Client: The target is sarcosine oxidase subunit gamma from Pseudomonadota: MIRKEKSSMASLQNVHGASALHGIAAASSPPPQGSRGAVVMRDTGLLDKINLRCDAGNTVINEALSRVVGTRLPAEPNRFHVSGNRRIAWLGPDEWIILAENGSADTITAGLDLPEAGHVAVNNVSDALGSIILEGEHTRDALAKHCALDFHPTVFTPGIVQQSLLSHAGVTIMCLDDNAFQIIGRSSFMPYIVALLKDAMIEYGYEFQPA

The starting minibinder is: SNYVPFDFDIPLSADGMTAEEVRAELSSLLDEYLQANFGPDELSSELSVEQTAEDRFRLRLRLNVSRSLARLFANDAEVESFLDDQIDYVIEQS

This is the structural model for those sequences.
Amino acid sequence: MIRKEKSSMASLQNVHGASALHGIAAASSPPPQGSRGAVVMRDTGLLDKINLRCDAGNTVINEALSRVVGTRLPAEPNRFHVSGNRRIAWLGPDEWIILAENGSADTITAGLDLPEAGHVAVNNVSDALGSIILEGEHTRDALAKHCALDFHPTVFTPGIVQQSLLSHAGVTIMCLDDNAFQIIGRSSFMPYIVALLKDAMIEYGYEFQPA
Amino acid sequence: SNYVPFDFDIPLSADGMTAEEVRAELSSLLDEYLQANFGPDELSSELSVEQTAEDRFRLRLRLNVSRSLARLFANDAEVESFLDDQIDYVIEQS
Repeated sequence: MIRKEKSSMASLQNVHGASALHGIAAASSPPPQGSRGAVVMRDTGLLDKINLRCDAGNTVINEALSRVVGTRLPAEPNRFHVSGNRRIAWLGPDEWIILAENGSADTITAGLDLPEAGHVAVNNVSDALGSIILEGEHTRDALAKHCALDFHPTVFTPGIVQQSLLSHAGVTIMCLDDNAFQIIGRSSFMPYIVALLKDAMIEYGYEFQPA
Repeated sequence: SNYVPFDFDIPLSADGMTAEEVRAELSSLLDEYLQANFGPDELSSELSVEQTAEDRFRLRLRLNVSRSLARLFANDAEVESFLDDQIDYVIEQS
């Protein structure tokens, strides 16, 4: 096993639980004259993310999710359920991701650690994944420049989740509202994803809001 | 040329390995990672590994970044930080 040796500066930088986009400054580019408002791109910051693998019909887990998250597994492909600021998104026939506020993962994970649930895997992936939210009238146009999914408003409607690529970066994309999308990707690729989207949004104007 | 070099000097540890074994493993992992995650002309690597003590090594790595990829970032420091994250990910896969 090959390991990078830690430096004293790297140790200090990791003490505060930095998000994937930590240190990227607020930025904006005004919309071209005669254009409508800019696309707002927001870093969701320290958001807890939990990967869950189990059978979709697992009654023990679904009852536990109702208690500790506030909603059940979406069994229908490519859907997500919402409870307040929390979401459970379908990633595959036996795989979901739970999104919840920073600091909630330990409680949620503990509430799902049930011996009677049988074959279940629960993993806190909060540090492995980052996310941003895009909002604005031109959000779909900007995403379509780098992603092959069909962003037409009658196809990619609120409550739909899809996995795809932004250029080369693997992403999970959730339609939150008619003009709002959440993009989840590997933490190491979030600066690349943000850079791609800034470039795509230049012609509409954009505002990047750090956490 | 159409590329901007970024140089990294990274101390490593690897129990019971030779410098050539470390180099070969990292070269293979890095080549696979770059091929999977970047366009064919966006990023290339050159690396060497030197043993510095028992189970201790130094990775010298040059990443050649295409001008088009580098241009997505505001400055060289942002490119370097992004590349650091990729290198860390590759090393963690060993």

Consultant: All structures and binding outcomes here are computed rather than measured.

Client: With binder leucine 72 to isoleucine and phenylalanine 73 to tyrosine, how does binding compare with the starting design?

Consultant: It is predicted to bind worse. Leu72 lies against target Tyr192, Leu196 and Asp199, and Phe73 against Pro191 and Tyr192. The variant cannot be placed reliably. Earlier branching or an added hydroxyl may disturb this largely hydrophobic patch, but the edits cannot be separated. The start remains the working design.

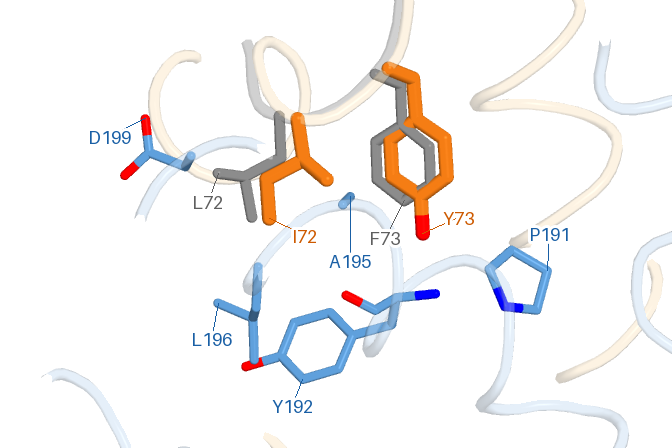
Leucine 72 to isoleucine and phenylalanine 73 to tyrosine, overlaid on the earlier pose near target Pro191, Tyr192 and Leu196, with old side chains gray, new ones orange and target residues blue. The close-ups each come from a single predicted structure, whose polar contacts are dashed; the text goes by what most predictions agree on, which may be fewer bonds.

Client: Which way does binding move with valine 22 to glutamate?

Consultant: Downward, in the prediction. Val22, in the binder's first helix, helps surround target Ile2, and the variant has no dependable pose. A charge probably suits that hydrophobic cluster poorly, so valine stays.

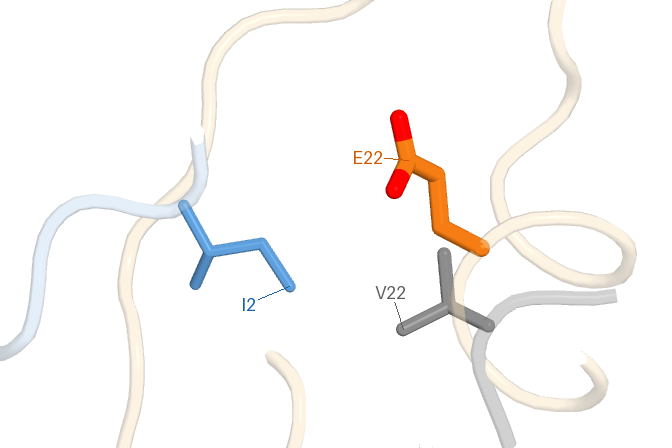
Valine 22 to glutamate, beside target Ile2.

Client: How does the variant with asparagine 37 to phenylalanine and serine 45 to asparagine fare?

Consultant: It is predicted to fare better, and becomes the working design. In the first helix, Asn37 hydrogen-bonds to target Arg186 and touches Phe189. Phe37 gives up that bond, keeps Phe189 and bonds to target His168 through its backbone. Binder Tyr33, Leu34 and Phe38 gain contacts with Arg186, Phe189 and Tyr192 respectively, while binder Asp85 leaves target Ser188. Aromatic packing plausibly helps, though the edit at 45, which makes no lasting contact, could contribute.

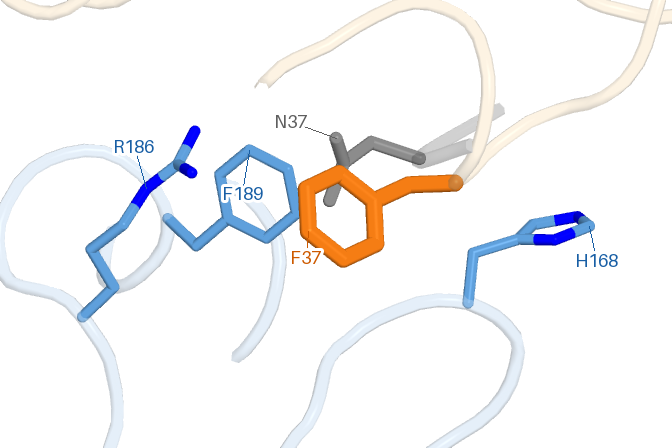
Asparagine 37 to phenylalanine, with target His168, Arg186 and Phe189.

Client: Serine 13 to alanine, phenylalanine 37 to leucine, glutamine 86 to leucine and tyrosine 89 to leucine: keep or toss?

Consultant: Toss; predicted binding is far worse. Ser13 pairs backbones with target Arg3, Phe37 meets Phe189, Gln86 hydrogen-bonds to Arg186 and Ser188, and Tyr89 rests against Arg186. No trustworthy pose emerges. Leucine cannot supply glutamine's side-chain bonds, which is one possible cause among several.

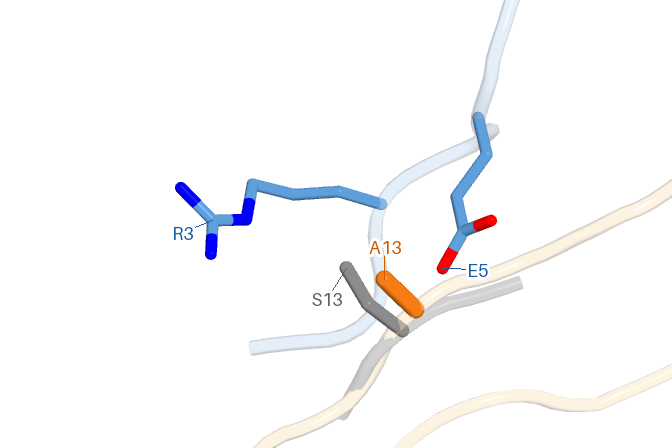
Serine 13 to alanine, overlaid on the earlier pose beside target Arg3 and Glu5.

Client: After phenylalanine 38 to leucine, how does binding compare with the working design?

Consultant: It is expected to be comparable. Phe38, in the first helix, touches target His168, Phe189 and Tyr192, whereas Leu38 reaches only His168. The lost contacts seem to matter little here, but with no gain, phenylalanine stays.

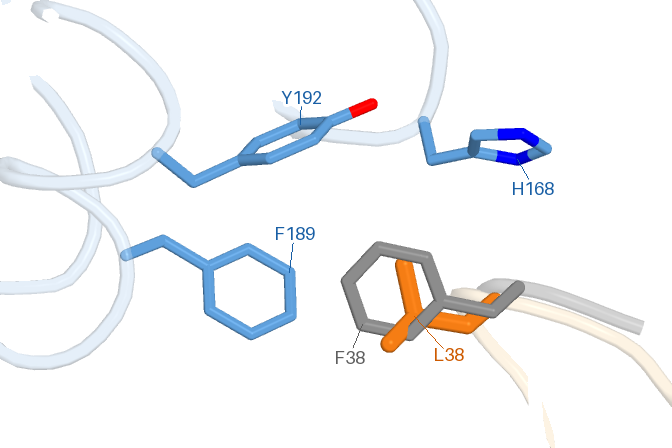
Phenylalanine 38 to leucine, with target His168, Phe189 and Tyr192.

Client: What is the direction of any change with leucine 12 to lysine?

Consultant: Steeply downward, by the prediction, so leucine stays. Leu12 sits on the binder's first strand against target Ile2, and the variant's placement is uncertain. As at position 22, a charge near Ile2 is probably costly.

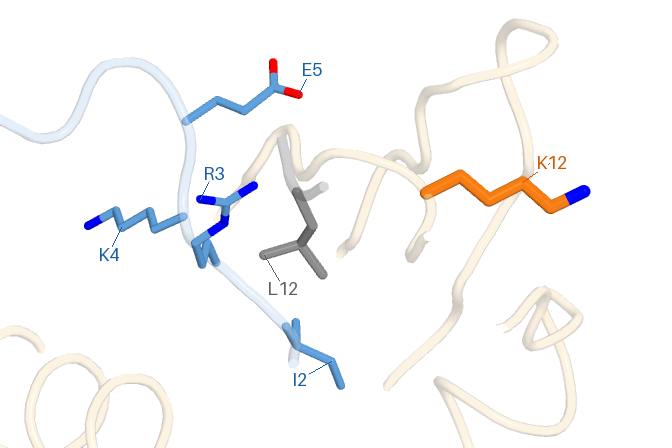
Leucine 12 to lysine, overlaid on the earlier pose along target Ile2 through Glu5.

Client: How does leucine 72 to phenylalanine fare?

Consultant: Far worse, as modelled, and it is dropped. Leu72 fits from the second helix against target Tyr192, Leu196 and Asp199, while Phe72 yields no convincing pose. Both are hydrophobic, which suggests that shape matters here.

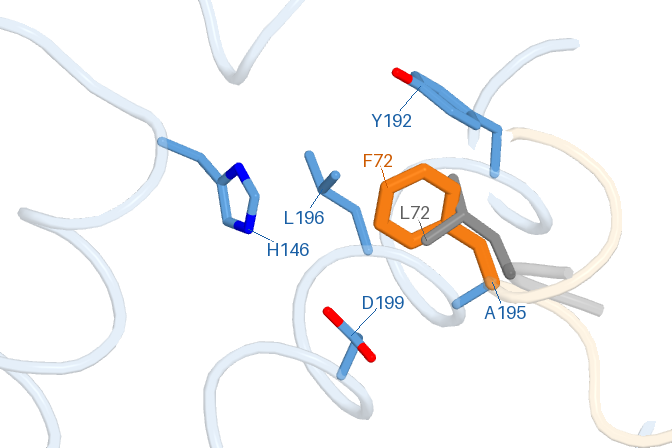
Leucine 72 to phenylalanine, near target Tyr192, Ala195, Leu196 and Asp199.

Client: Keep or toss proline 11 to alanine, aspartate 15 to methionine, phenylalanine 82 to leucine and glutamine 86 to alanine?

Consultant: Toss; computed binding falls sharply. Pro11 pairs backbones with target Glu5, and Asp15 only grazes Met1 and Arg3. In the third helix, Phe82 covers target Phe189, Pro191 and Tyr192, near Gln86 and its hydrogen bonds. The new arrangement is unresolved. Shrinking both helix residues could cost packing and polar contacts, though neither edit is isolated.

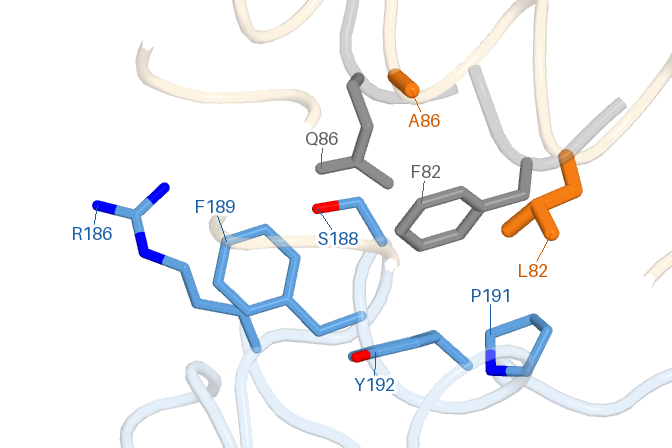
Phenylalanine 82 to leucine and glutamine 86 to alanine, with target Arg186, Ser188, Phe189, Pro191 and Tyr192.

Client: How does binding compare after glutamate 25 to isoleucine, tyrosine 33 to histidine, phenylalanine 38 to tyrosine and tyrosine 89 to alanine?

Consultant: It is predicted to be far worse, so none carries forward. Glu25 touches target Ile2, Tyr33 and Tyr89 engage Arg186, and Phe38 meets His168, Phe189 and Tyr192. The variant has no reliable pose. Changing both partners of Arg186 may hurt, but the blame cannot be assigned.

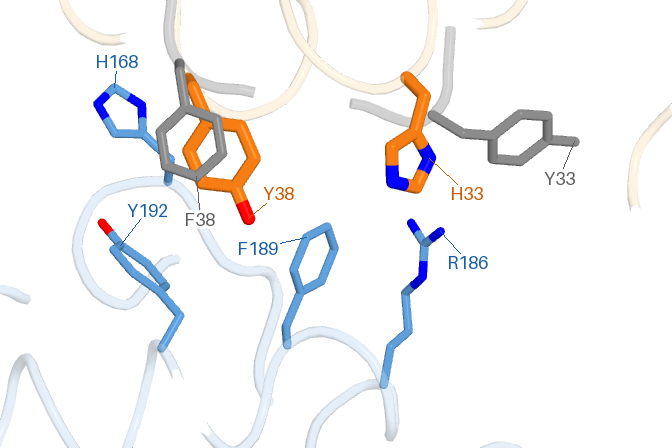
Phenylalanine 38 to tyrosine and tyrosine 33 to histidine, with target His168, Arg186, Phe189 and Tyr192.

Client: Which way does binding go with phenylalanine 6 to tyrosine, aspartate 55 to glycine, serine 81 to arginine and leucine 83 to phenylalanine?

Consultant: Strongly upward in the prediction, and all four enter the working design. None of these positions holds a steady contact beforehand, and afterwards only Arg81 brushes target Gly23. Binder Leu34 and Ile91 even lose packing against target Phe189 and Lys4 respectively. The contacts don't explain the gain, though the binder's own fold might benefit.

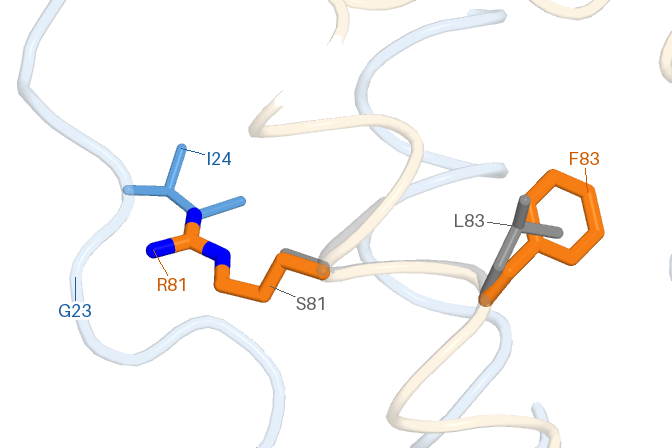
Serine 81 to arginine and leucine 83 to phenylalanine, near target Gly23 and Ile24.

Client: How does arginine 56 to tyrosine fare together with leucine 72 to phenylalanine?

Consultant: Far worse, as computed, and both are dropped. Arg56, on the third strand, forms a salt bridge with target Glu5, which uncharged Tyr56 hardly reaches. Phe72 keeps target Leu196 and Asp199 but trades Tyr192 for Ala195, while binder Ile91 regains Lys4. Phe72 is already unfavorable alone in the earlier design, so the salt bridge's share is unclear.

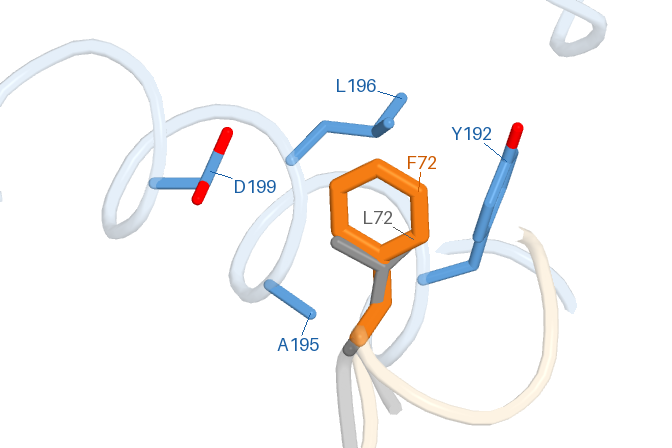
Leucine 72 to phenylalanine, with target Tyr192, Ala195, Leu196 and Asp199.

Client: Leucine 34 to tryptophan with glutamine 86 to asparagine: keep or toss?

Consultant: Toss; predicted binding worsens greatly. Leu34 skims target Phe189, while Trp34 makes no lasting contact. The shorter Asn86 keeps target Ser188 and Phe189 but loses the hydrogen bond to Arg186. Other contacts shift, with binder Phe38 leaving target His168 and binder Ser94 no longer nestling against Ile2. Lost reach or tryptophan's bulk could be responsible.

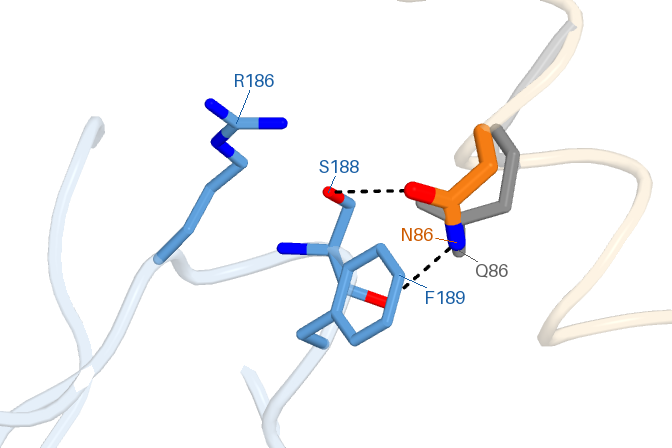
Glutamine 86 to asparagine, with target Arg186, Ser188 and Phe189.

Client: How does binding compare with phenylalanine 37 to asparagine and arginine 81 to tyrosine?

Consultant: It is expected to be far worse, so the working design stands. Phe37 engages target His168 and Phe189, Arg81 just reaches Gly23, and the variant's pose is unsettled. This fits a preference for phenylalanine at 37, although the edit at 81 clouds the comparison.

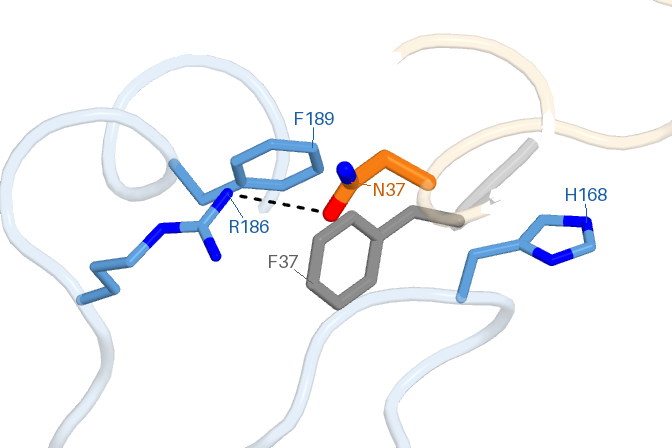
Phenylalanine 37 to asparagine, with target His168, Arg186 and Phe189.

Client: What direction does binding take with leucine 26 to phenylalanine, tyrosine 33 to lysine, glutamate 42 to tyrosine and leucine 72 to glutamine?

Consultant: Sharply downward, as modelled, and all are discarded. Leu26 touches target Ile2, Tyr33 bonds to Arg186 through its backbone, Glu42 meets His168, and Leu72 lies against Tyr192 and Leu196. No credible pose results. Lysine near an arginine and glutamine on a hydrophobic patch are both plausible liabilities.

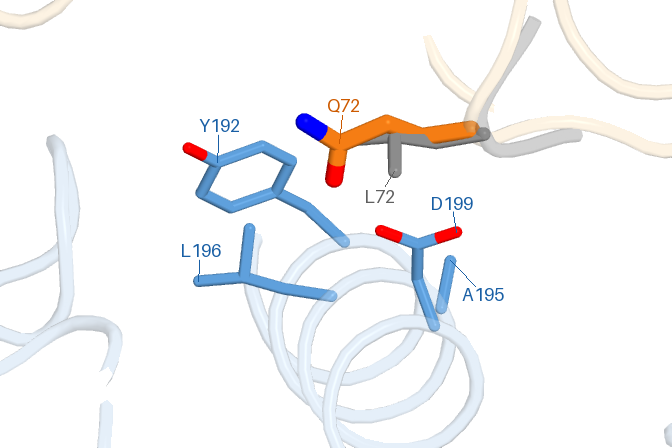
Leucine 72 to glutamine, overlaid on the earlier pose near target Tyr192, Leu196 and Asp199.

Client: How does glutamine 35 to leucine fare?

Consultant: It is predicted to fare better and is kept. Neither residue has a persistent target contact, so the interface offers no explanation. Leucine may stabilize the first helix.

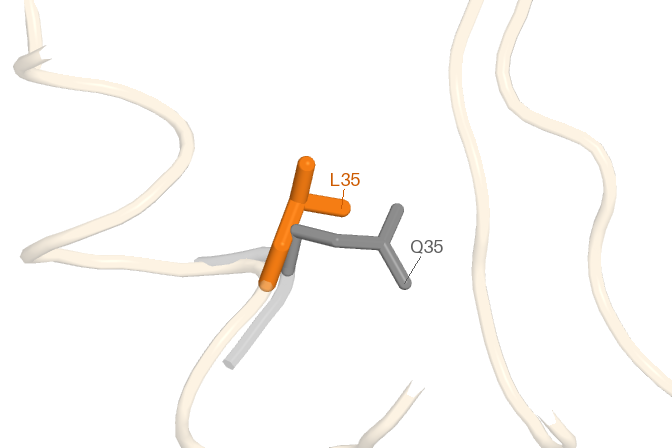
Glutamine 35 to leucine, with no target residue close enough to show.

Client: Which design is best overall?

Consultant: That one, with a confidently modelled interface and far better predicted binding than the start. Its new residues are Tyr6, Leu35, Phe37, Asn45, Gly55, Arg81 and Phe83.

Its sequence is: SNYVPYDFDIPLSADGMTAEEVRAELSSLLDEYLLAFFGPDELSNELSVEQTAEGRFRLRLRLNVSRSLARLFANDAEVERFFDDQIDYVIEQS

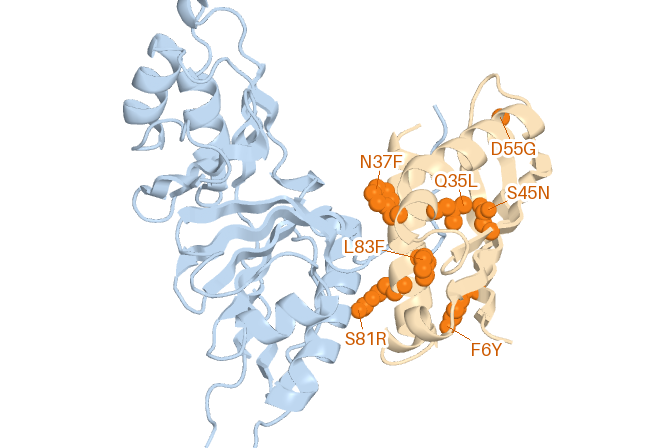
The final complex, with the target pale blue, the binder pale orange and side chains that differ from the start as orange spheres.

Client: What does this target want from a binder?

Consultant: The predictions favor holding two regions. At the target's N-terminus, binder Pro11 and Ser13 pair backbones with Glu5 and Arg3, hydrophobic Leu12, Val22 and Leu26 surround Ile2, and Arg56 and Asp88 complement Glu5 and Lys4.

Around target Phe189, Tyr192 and Leu196, they favor binder phenylalanines at 37, 73 and 82 and leucine at 72, while 38 tolerates leucine. Binder Gln86 has the reach to bond both Arg186 and Ser188, with Tyr33 and Tyr89 also engaging Arg186. Much of this rests on grouped edits, and positions outside the interface can help too.

The clearest things the predictions argue against are lysine at 12, glutamate at 22 and phenylalanine at 72.